Student: The target is asparagine synthetase B from Bacteroidota, possibly one domain of it.
Target sequence: MKNLIAVFTLLFATVSWVQAQDNKAPASPKITAESPDKNIKVVYGQPSKKGRVIFGAEGSNSLEKYGKVWRTGANEATEVTFKNDVMFGGKMVKAGTYTLFTIPGEKEWSVILNSTLGQWGAYDYEKIKGTDVATIKVPVSMTKSPIEKLMITPANSSIAIAWDNMTISVPVMKHG
Starting binder: QLSYAELTPEQKAKFPALAREFHRQRMEELRRAREAGQPLPPEELAELDLDEDPDDPPDDRAEDPEERQAALRVLLQ

Structure prediction before any mutation:
């Protein structure tokens, strides 16, 4: 009797939910941000902290772990588009669209551009790491207070990534 | 098993909501098991702690491999 009621509720909820999903606003909205000169465009899911600890060591209760590759957002992995060829943290990168993965660290992050697009999370990174086009390391700056929503902010000569208590900035220079 | 990369753009648009629903169902099953006195592995207890608001769950956590596969099966069937 209890299992029959639970099965009915599950079936109706699943069907109703699938039918309505195209109209439901996501909890982590998809954000498009552009540099003022429009040379850099970033598309990412913007998660909120919601009282969680975001970055931490392996074995802690953090959402993301130091040393583990991260989609740098929510849902689909972050994608960056360069209108012109750039020097991305000192590495030459051709104009085009790339997946932007990061590896958080306590004092330093790795930032990875990969030419394989359309990724959900970073679960397939080990399969696609052969299409990495740049990997750079940037230092962490600690914020004075927590940042509630992930902010990825392209400027004309940089991309800033900030969430919780951590901020990084990647230098990006137009090349040619 | 099944890969997100095999989805069409239309199927990819449906995947996030479906994966969240399978996550919700699994969290509810874990909560009921804990309330029934069943021992849970430490990793599942930690997962329940991160999922503090079942009415407004975050949609940005790592999905369990079974949750991802369940969503992919529905979409690719």
């Amino acid at each position: 009797m209890k299992n029959l009621i639970a099965v009915f509720t599950l079936l109706f909820a699943t069907v109703s939910w699938v039918q309505a999903q195209d109209n439901k606003a996501p909890a982590s909205p998809k954000i498009t941000a552009e540099s003022p000169d429009k040379n850099i465009k970033v598309v990412y899911g913007q998660p909120s902290k919601k009282g969680r600890v975001i970055f931490g060591a392996e074995g802690s209760n953090s959402l993301e772990k130091y040393g583990k590759v991260w989609r740098t957002g929510a849902n689909e992995a972050t994608e960056v588009t360069f209108k012109n060829d750039v020097m991305f943290g000192g590495k030459m990168v051709k104009a085009g669209t790339y997946t932007l993965f990061t590896i958080p660290g306590e004092k330093e992050w790795s930032v990875i551009l990969n030419s394989t697009l359309g990724q959900w999370g970073a679960y397939d990174y080990e399969k696609i790491k052969g299409t990495d086009v740049a990997t750079i390391k940037v230092p962490v700056s600690m914020t004075k207070s927590p940042i509630e929503k992930l902010m990825i902010t392209p400027a004309n000569s940089s991309i800033a990534i900030a969430w919780d208590n951590m901020t990084i900035s990647v230098p990006v220079m137009k090349h040619g | 098993q099944l890969s997100y990369a095999e989805l069409t753009p239309e199927q990819k648009a449906k995947f996030p909501a479906l994966a969240r629903e399978f996550h919700r169902q699994r969290m509810e099953e874990l909560r009921r098991a804990r309330e029934a006195g069943q021992p849970l592995p430490p990793e599942e207890l930690a997962e329940l702690d991160l999922d503090e608001d079942p009415d407004d769950p975050p949609d940005d956590r790592a999905e369990d491999p079974e949750e991802r596969q369940a969503a992919l099966r529905v979409l690719l069937q």
Nobody has measured binding here; the structures and the effects of each swap all come from a structure prediction model. The first trial makes two swaps in the binder, S3T near the start of the chain and A62P in the loop before helix 3. How does the pair compare with the starting design?

Tutor: It is about as likely to bind, by the model, so the starting design stays the running best. T3 adds a graze on the target's K127 to the one S3 already had on D124. At position 62, alanine's light touch on R71 and Y123 becomes proline's light touch on L63, E64 and Y123. Weak contacts give way to weak contacts, which may be why little changes.

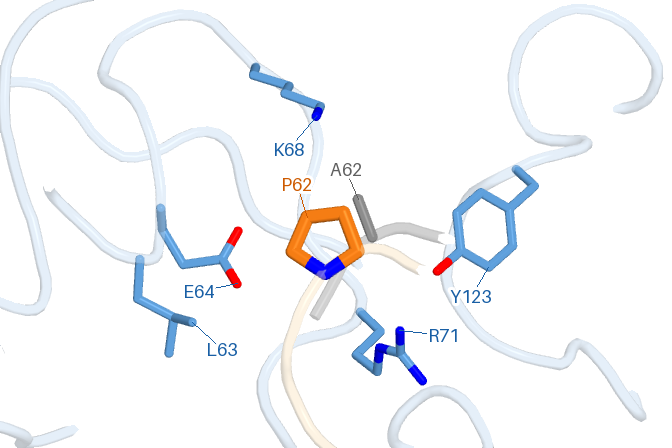
Close-up of A62P, with the old side chain in gray, the new one in orange and the target's L63, E64, K68, R71 and Y123 in blue. Only one of the repeated predictions is pictured each time, with dashes for its possible hydrogen bonds; the text goes by what most predictions agree on, which may be fewer bonds.

Student: The next trial returns to the starting design and makes Y4F, in the loop before helix 1, with A62L. What happens?

Tutor: This one is less likely to bind, by the model, and is dropped. Y4 rests on the target's Q119 and W120, while F4 keeps only W120. L62 does no more than graze Y123. Elsewhere, binder E63 loses its salt bridge with R71 and its H-bond to W120, though R61 gains a salt bridge with E64. Phenylalanine lacks tyrosine's polar hydroxyl, which may matter beside Q119, but the trial can't separate the two swaps.

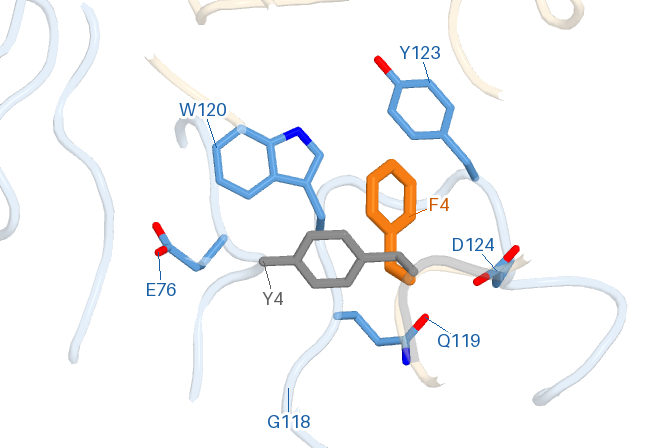
Close-up of Y4F, with the target's E76, G118, Q119, W120, Y123 and D124.

Student: Now D60Q and E63I, both in the loop before helix 3, again on the starting design. Each removes a negative charge. Where does that leave it?

Tutor: Much less likely to bind, by the model, so the starting design stands. D60 had a salt bridge with the target's R52 and lay against P47 and A74. E63 had a salt bridge with R71, along with H-bonds to W120 and Y123. The model can't place the variant reliably, so there are no new contacts to read. Neither glutamine nor isoleucine carries the charge to pair with an arginine, a likely part of the trouble.

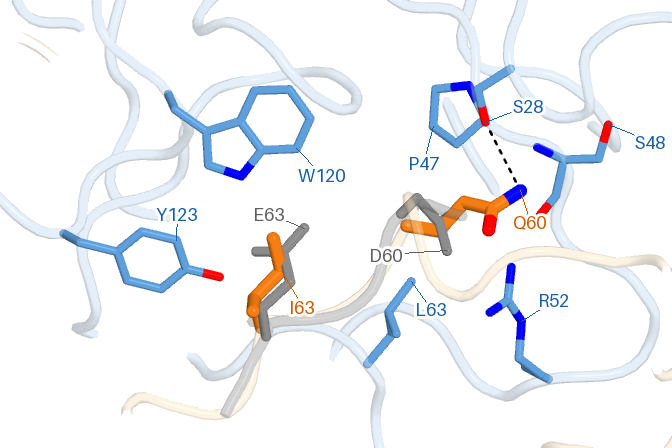
Close-up of D60Q and E63I, with the target's S28, P47, S48, R52, L63, W120 and Y123.

Student: Next come E47A in helix 2 and E52V in the loop after it, still on the starting design. How do they do?

Tutor: The pair is more likely to bind, by the model, and becomes the running best. Neither glutamate had a steady contact. A47 has none either, but V52 now lies against the target's R52, and binder L50 settles on L63. Removing an acid beside R52 might sound unwise, yet E52 wasn't pairing with it; valine's greasy surface may simply make better use of the spot.

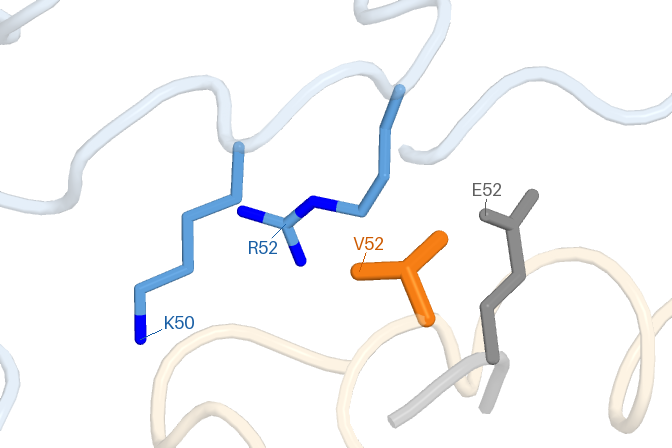
Close-up of E52V, with the target's K50 and R52.

Student: On that new running best, take L18T in helix 1 and A46E in helix 2. Does the balance move?

Tutor: Hardly: the variant is about as likely to bind, by the model, and isn't carried forward. Position 18 has no steady contact before or after. A46 only brushed the target's N61, whereas E46 forms a salt bridge with K65. Opposite charges explain that new contact, but the contacts don't show why it brings no overall gain.

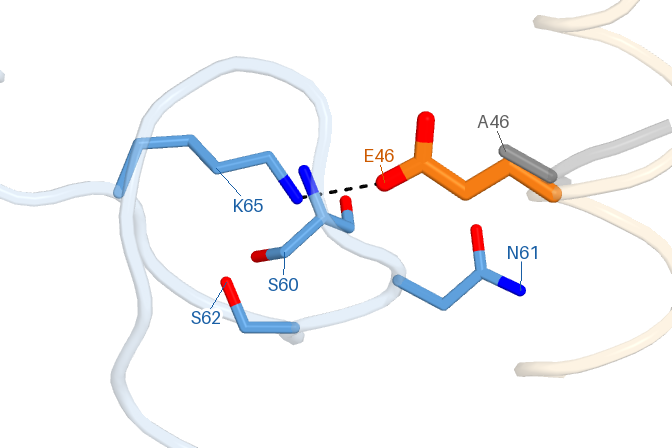
Close-up of A46E, with the target's S60, N61, S62 and K65.

Student: The same running best then gets L18K in helix 1 and R68P in helix 3. What does the model say?

Tutor: Much less likely to bind, so the pair is rejected. L18 had no steady contact to lose, while R68 lay against the target's Y123. The variant has no trustworthy placement, so its contacts can't be compared. Proline fits poorly within a helix, which may contribute, but lysine at 18 came along too.

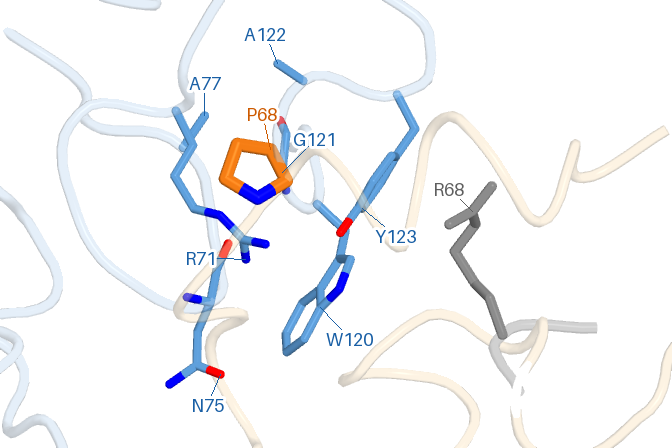
Close-up of R68P, with the variant laid onto the earlier design's pose and the target's R71, N75, A77, W120, G121, A122 and Y123.

Student: Next, A46Q in helix 2 goes with E63V in the loop. How does that pair rank?

Tutor: It is less likely to bind, by the model, and the running best holds. Q46 does gain something: it packs against the target's N61 and its side chain H-bonds to the backbone of S60. At 63, the salt bridge with R71 and the H-bonds to W120 and Y123 disappear, leaving valine just brushing Y123. Losing the charged, polar group is the likelier cost, though the swaps weren't tested apart.

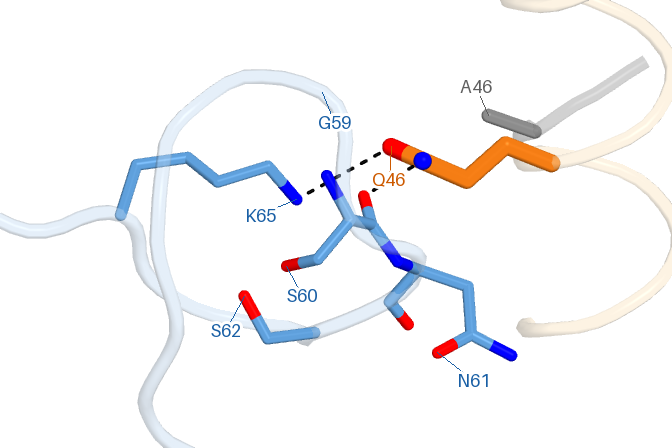
Close-up of A46Q, with the target's G59, S60, N61, S62 and K65.

Student: What about two new aspartates, R24D in helix 1 and L50D in helix 2?

Tutor: Less likely to bind, by the model, so neither is kept. R24 had lain along the target's W17 and L50 against L63; neither aspartate makes a steady contact. V52 also comes away from R52. A small, charged side chain is a poor stand-in for leucine beside another leucine, which may be part of it.

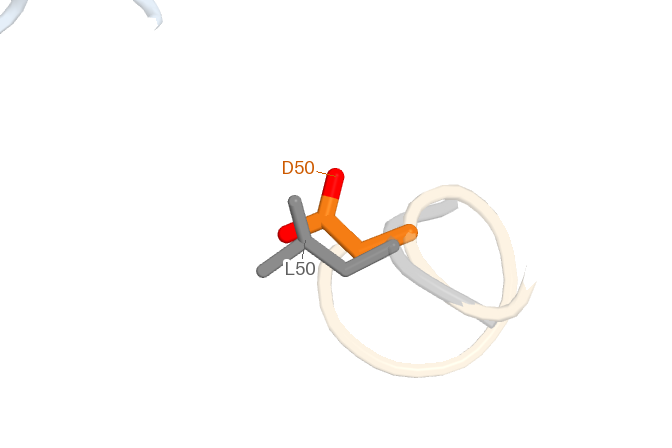
Close-up of L50D, with the old binder laid onto the new pose and no target residue close enough to be drawn.

Student: Then A17G in helix 1 and D49L in helix 2, on the same running best. What's the result?

Tutor: The variant is much less likely to bind, by the model, and is set aside. The old contacts were slight: A17 grazed the target's V18 and D22, and D49 grazed N61. With no dependable placement for the variant, contacts don't explain so large a drop. Glycine does tend to loosen helices, so that is one possibility.

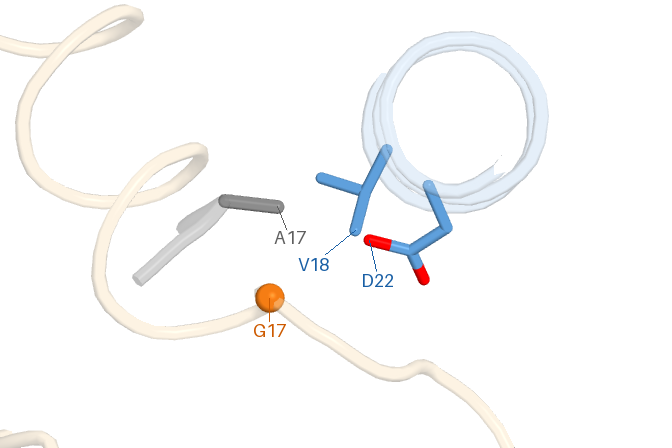
Close-up of A17G, with the variant laid onto the earlier design's pose and the target's V18 and D22.

Student: Position 50 changes again, this time as L50Q, together with A62Y in the loop. Where does this one land?

Tutor: It comes out less likely to bind, by the model, and the running best is unchanged. Q50 trades leucine's packing on the target's L63 for an H-bond to the backbone of N61. Y62 gains an H-bond to Y123, but through its own backbone rather than its ring. V52 loses R52 again. One polar contact may not repay the lost greasy packing.

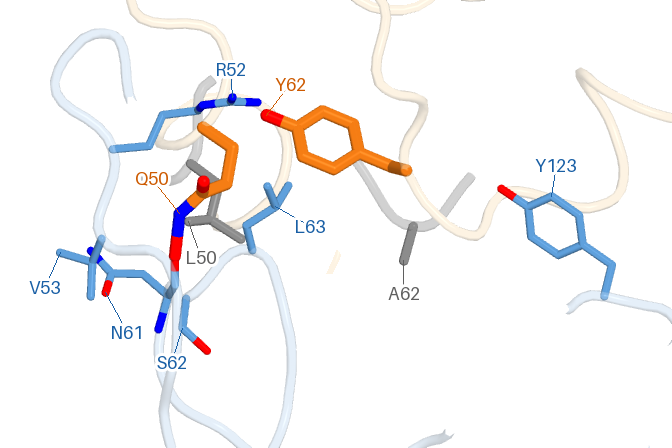
Close-up of L50Q and A62Y, with the target's R52, V53, N61, S62, L63 and Y123.

Student: Next are A46M in helix 2 and R61E, a charge reversal in the loop. Any effect?

Tutor: Very little: it is about as likely to bind, by the model, and the running best stays. M46 packs on the target's N61, where alanine only brushed it. R61's light touch on L63 vanishes with E61. Since that arginine's side chain was doing little, reversing its charge may cost little.

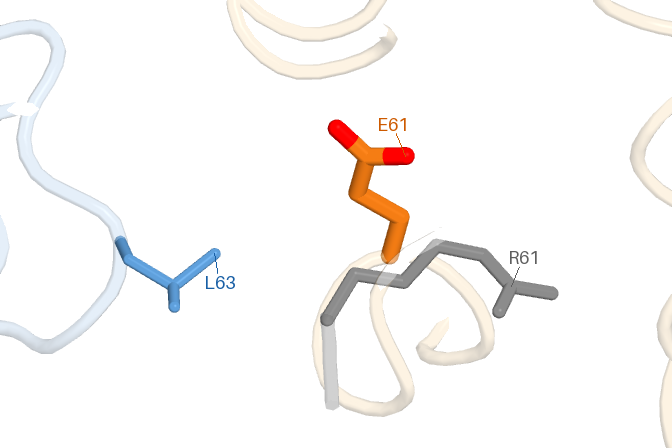
Close-up of R61E, with the target's L63.

Student: Now D64N in the loop and R68I in helix 3. How do they fare?

Tutor: Together they are more likely to bind, by the model, and become the running best. Position 64 has no steady contact either way. I68 still packs on the target's Y123, as R68 did, and greasy isoleucine may suit that aromatic neighbor better. Nearby, E63 swaps its H-bond to Y123 for one to the backbone of A122 and packs on R71 and G121.

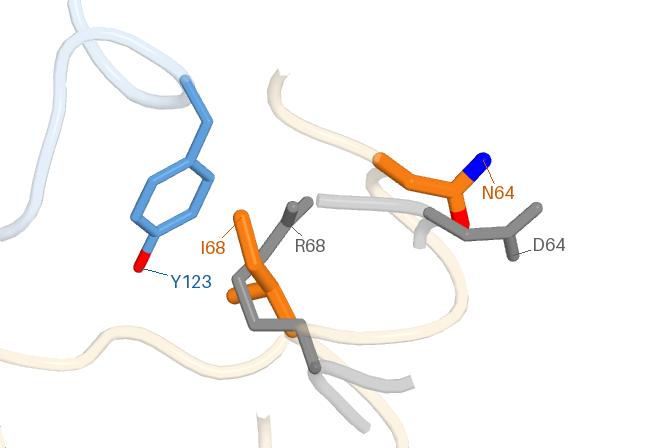
Close-up of R68I and D64N, with the target's Y123.

Student: On this newest running best, A62P returns, now beside Q1E at the start of the chain. Does it behave as it did before?

Tutor: No, this time the pair is more likely to bind, by the model, and it is carried forward. E1 grazes the target's K127 just as Q1 did. P62 now packs on L63, which A62 only brushed, and D60 reaches L63 too. In helix 1, E21 meets T14 and R24 meets W17. Proline's extra bulk may help at L63, but Q1E can't be ruled out as a contributor.

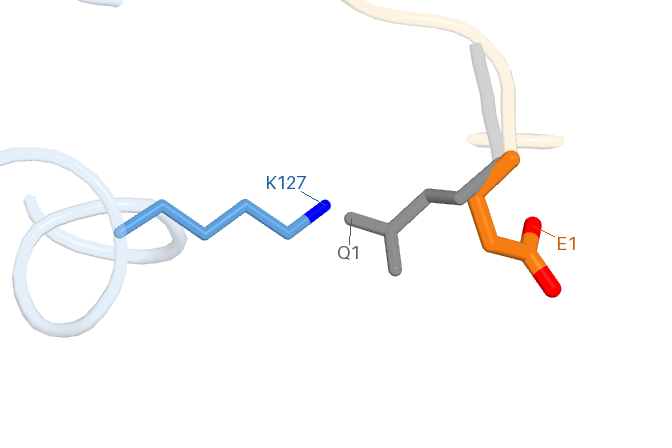
Close-up of Q1E, with the old binder laid onto the new pose and the target's K127.

Student: L18K also comes back, paired with D59S in the loop, on the updated running best. What then?

Tutor: It is much less likely to bind, by the model, and is discarded. D59 H-bonded to the backbone of the target's S28 and packed on S28 and N75; S59 keeps N75 but loses S28. K18 loses a graze on V18. Contacts to T14, R52 and L63 from other binder residues go as well. Serine is smaller and uncharged, which may weaken that corner.

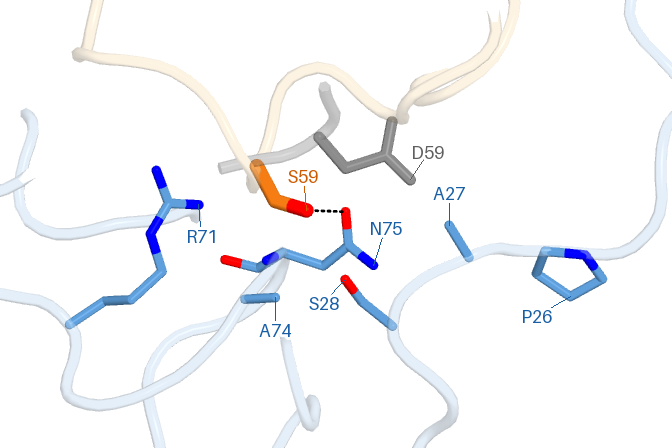
Close-up of D59S, with the target's P26, A27, S28, R71, A74 and N75.

Student: Next, two neighbors in helix 1 change at once: P16L and A17T. Better or worse?

Tutor: Much less likely to bind, by the model, so the running best remains. L16 keeps the target's W120 and even adds N75. T17, though, loses alanine's grazes on V18, Q21 and D22, and three contacts elsewhere vanish: Y4 with Q119, R24 with W17 and L50 with S62. These modest losses don't fully explain the size of the fall.

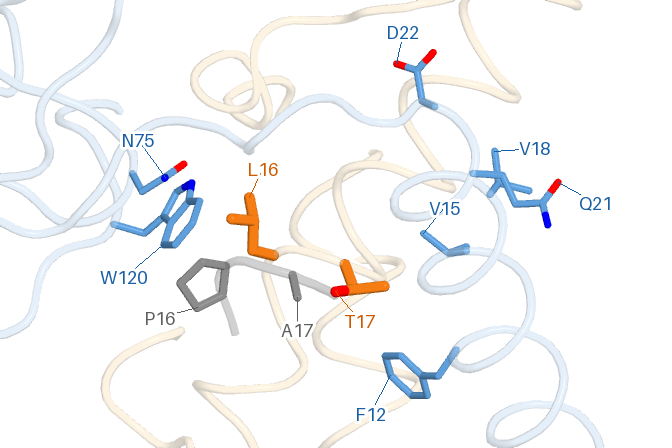
Close-up of P16L and A17T, with the target's F12, V15, V18, Q21, D22, N75 and W120.

Student: Back in the loop, D55H and D60L. How does the model take them?

Tutor: Badly: the variant is much less likely to bind, and is not kept. H55 loses only a graze on the target's W17. L60 still packs on P47 and its backbone H-bonds to R52, but the salt bridge with R52 is gone, as is the packing on L63 and A74. Leucine has size but no charge for that arginine, a plausible reason.

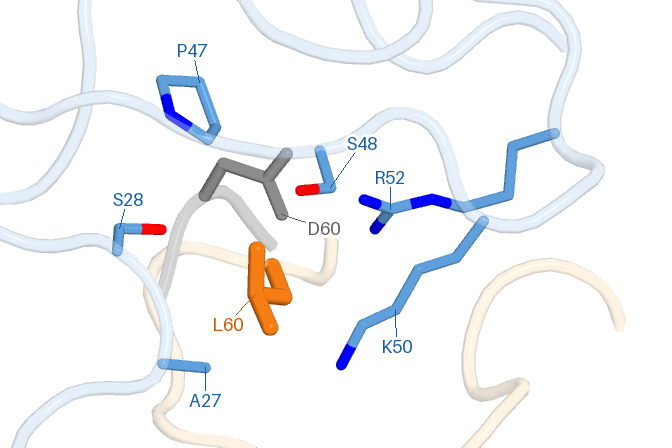
Close-up of D60L, with the old binder laid onto the new pose and the target's A27, S28, P47, S48, K50 and R52.

Student: And R20E in helix 1 with E63Y in the loop?

Tutor: Also much less likely to bind, by the model, so it goes no further. E63 had a salt bridge with the target's R71, H-bonds to the backbones of A122 and Y123, and packing along that stretch. Y63 keeps only an H-bond from its own backbone to Y123. E20 loses grazes on W17 and Q21. A tyrosine ring can't supply the negative charge R71 was paired with, which probably hurts.

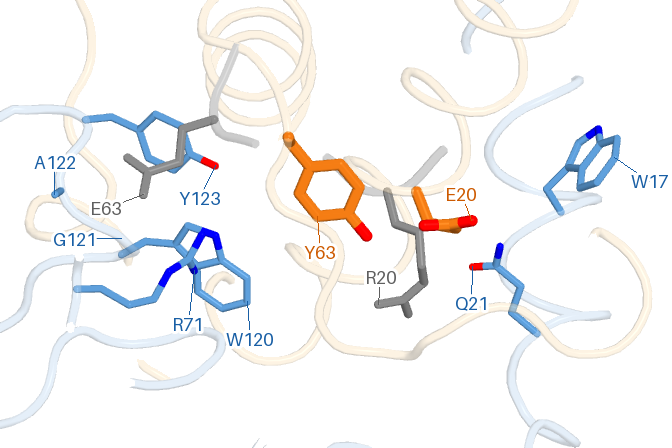
Close-up of E63Y and R20E, with the target's W17, Q21, R71, W120, G121, A122 and Y123.

Student: A46M appears again, now with D60S. What's the verdict?

Tutor: Much less likely to bind, by the model, and the running best stands. M46 packs on the target's G59 and N61. S60 keeps P47 but loses L63, A74 and the salt bridge with R52. A46M made little difference in its earlier pairing, on an earlier design, so suspicion leans toward the missing charge at 60.

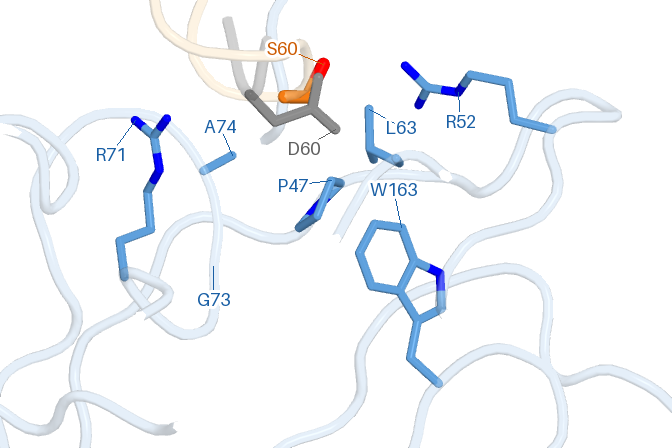
Close-up of D60S, with the target's P47, R52, L63, R71, G73, A74 and W163.

Student: Which design finishes on top?

Tutor: The one carrying E47A, E52V, D64N, R68I, Q1E and A62P. It is much more likely to bind than the starting design, by the model.
Final binder: ELSYAELTPEQKAKFPALAREFHRQRMEELRRAREAGQPLPPEELAALDLDVDPDDPPDDRPENPEEIQAALRVLLQ

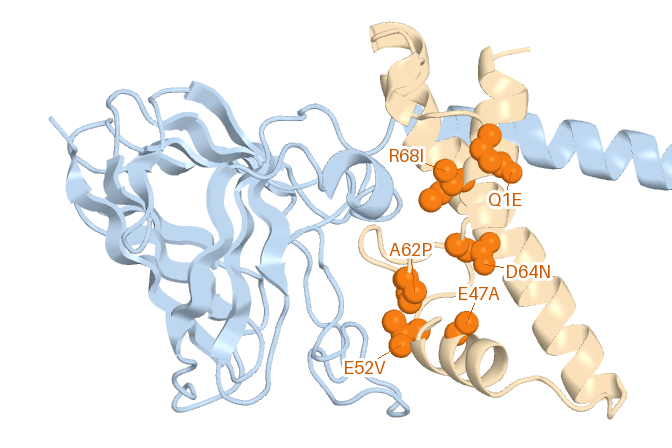
The whole final complex, with the target in pale blue, the binder in pale orange and the side chains that differ from the start as orange spheres.

Student: So what does this target want from a binder?

Tutor: Above all, the predictions favor acids in the loop before helix 3. D60 pairs with the target's R52 and E63 with R71. Glutamine, leucine and serine at 60 all fared much worse, and isoleucine, valine and tyrosine at 63 all fared worse or much worse. Each had a partner swap, but the pattern repeats. D59, which holds S28 and N75, also looks worth keeping, on the strength of one paired trial.

Around those charges, the predictions favor greasy or aromatic side chains: Y4, F15 and P16 by W120, L50 by L63, V52 against R52, and I68 by Y123 and W120. Aspartate and glutamine at 50 both sat in weaker pairs. P62 looks useful by L63, though it was neutral in its first setting, while leucine and tyrosine there came with losses.

In helix 1, R24 lies along W17, and A17 seems best left alone, since glycine and threonine both appeared in steep drops. Lysine at 18 did too, twice, while threonine there was tolerated. Proline at 68 is also best avoided, though it was tried only alongside that lysine. Position 46 looks forgiving: glutamate and methionine each passed once without harm. The safest reading is to keep the two acid-arginine pairs and refine the greasy contacts around them.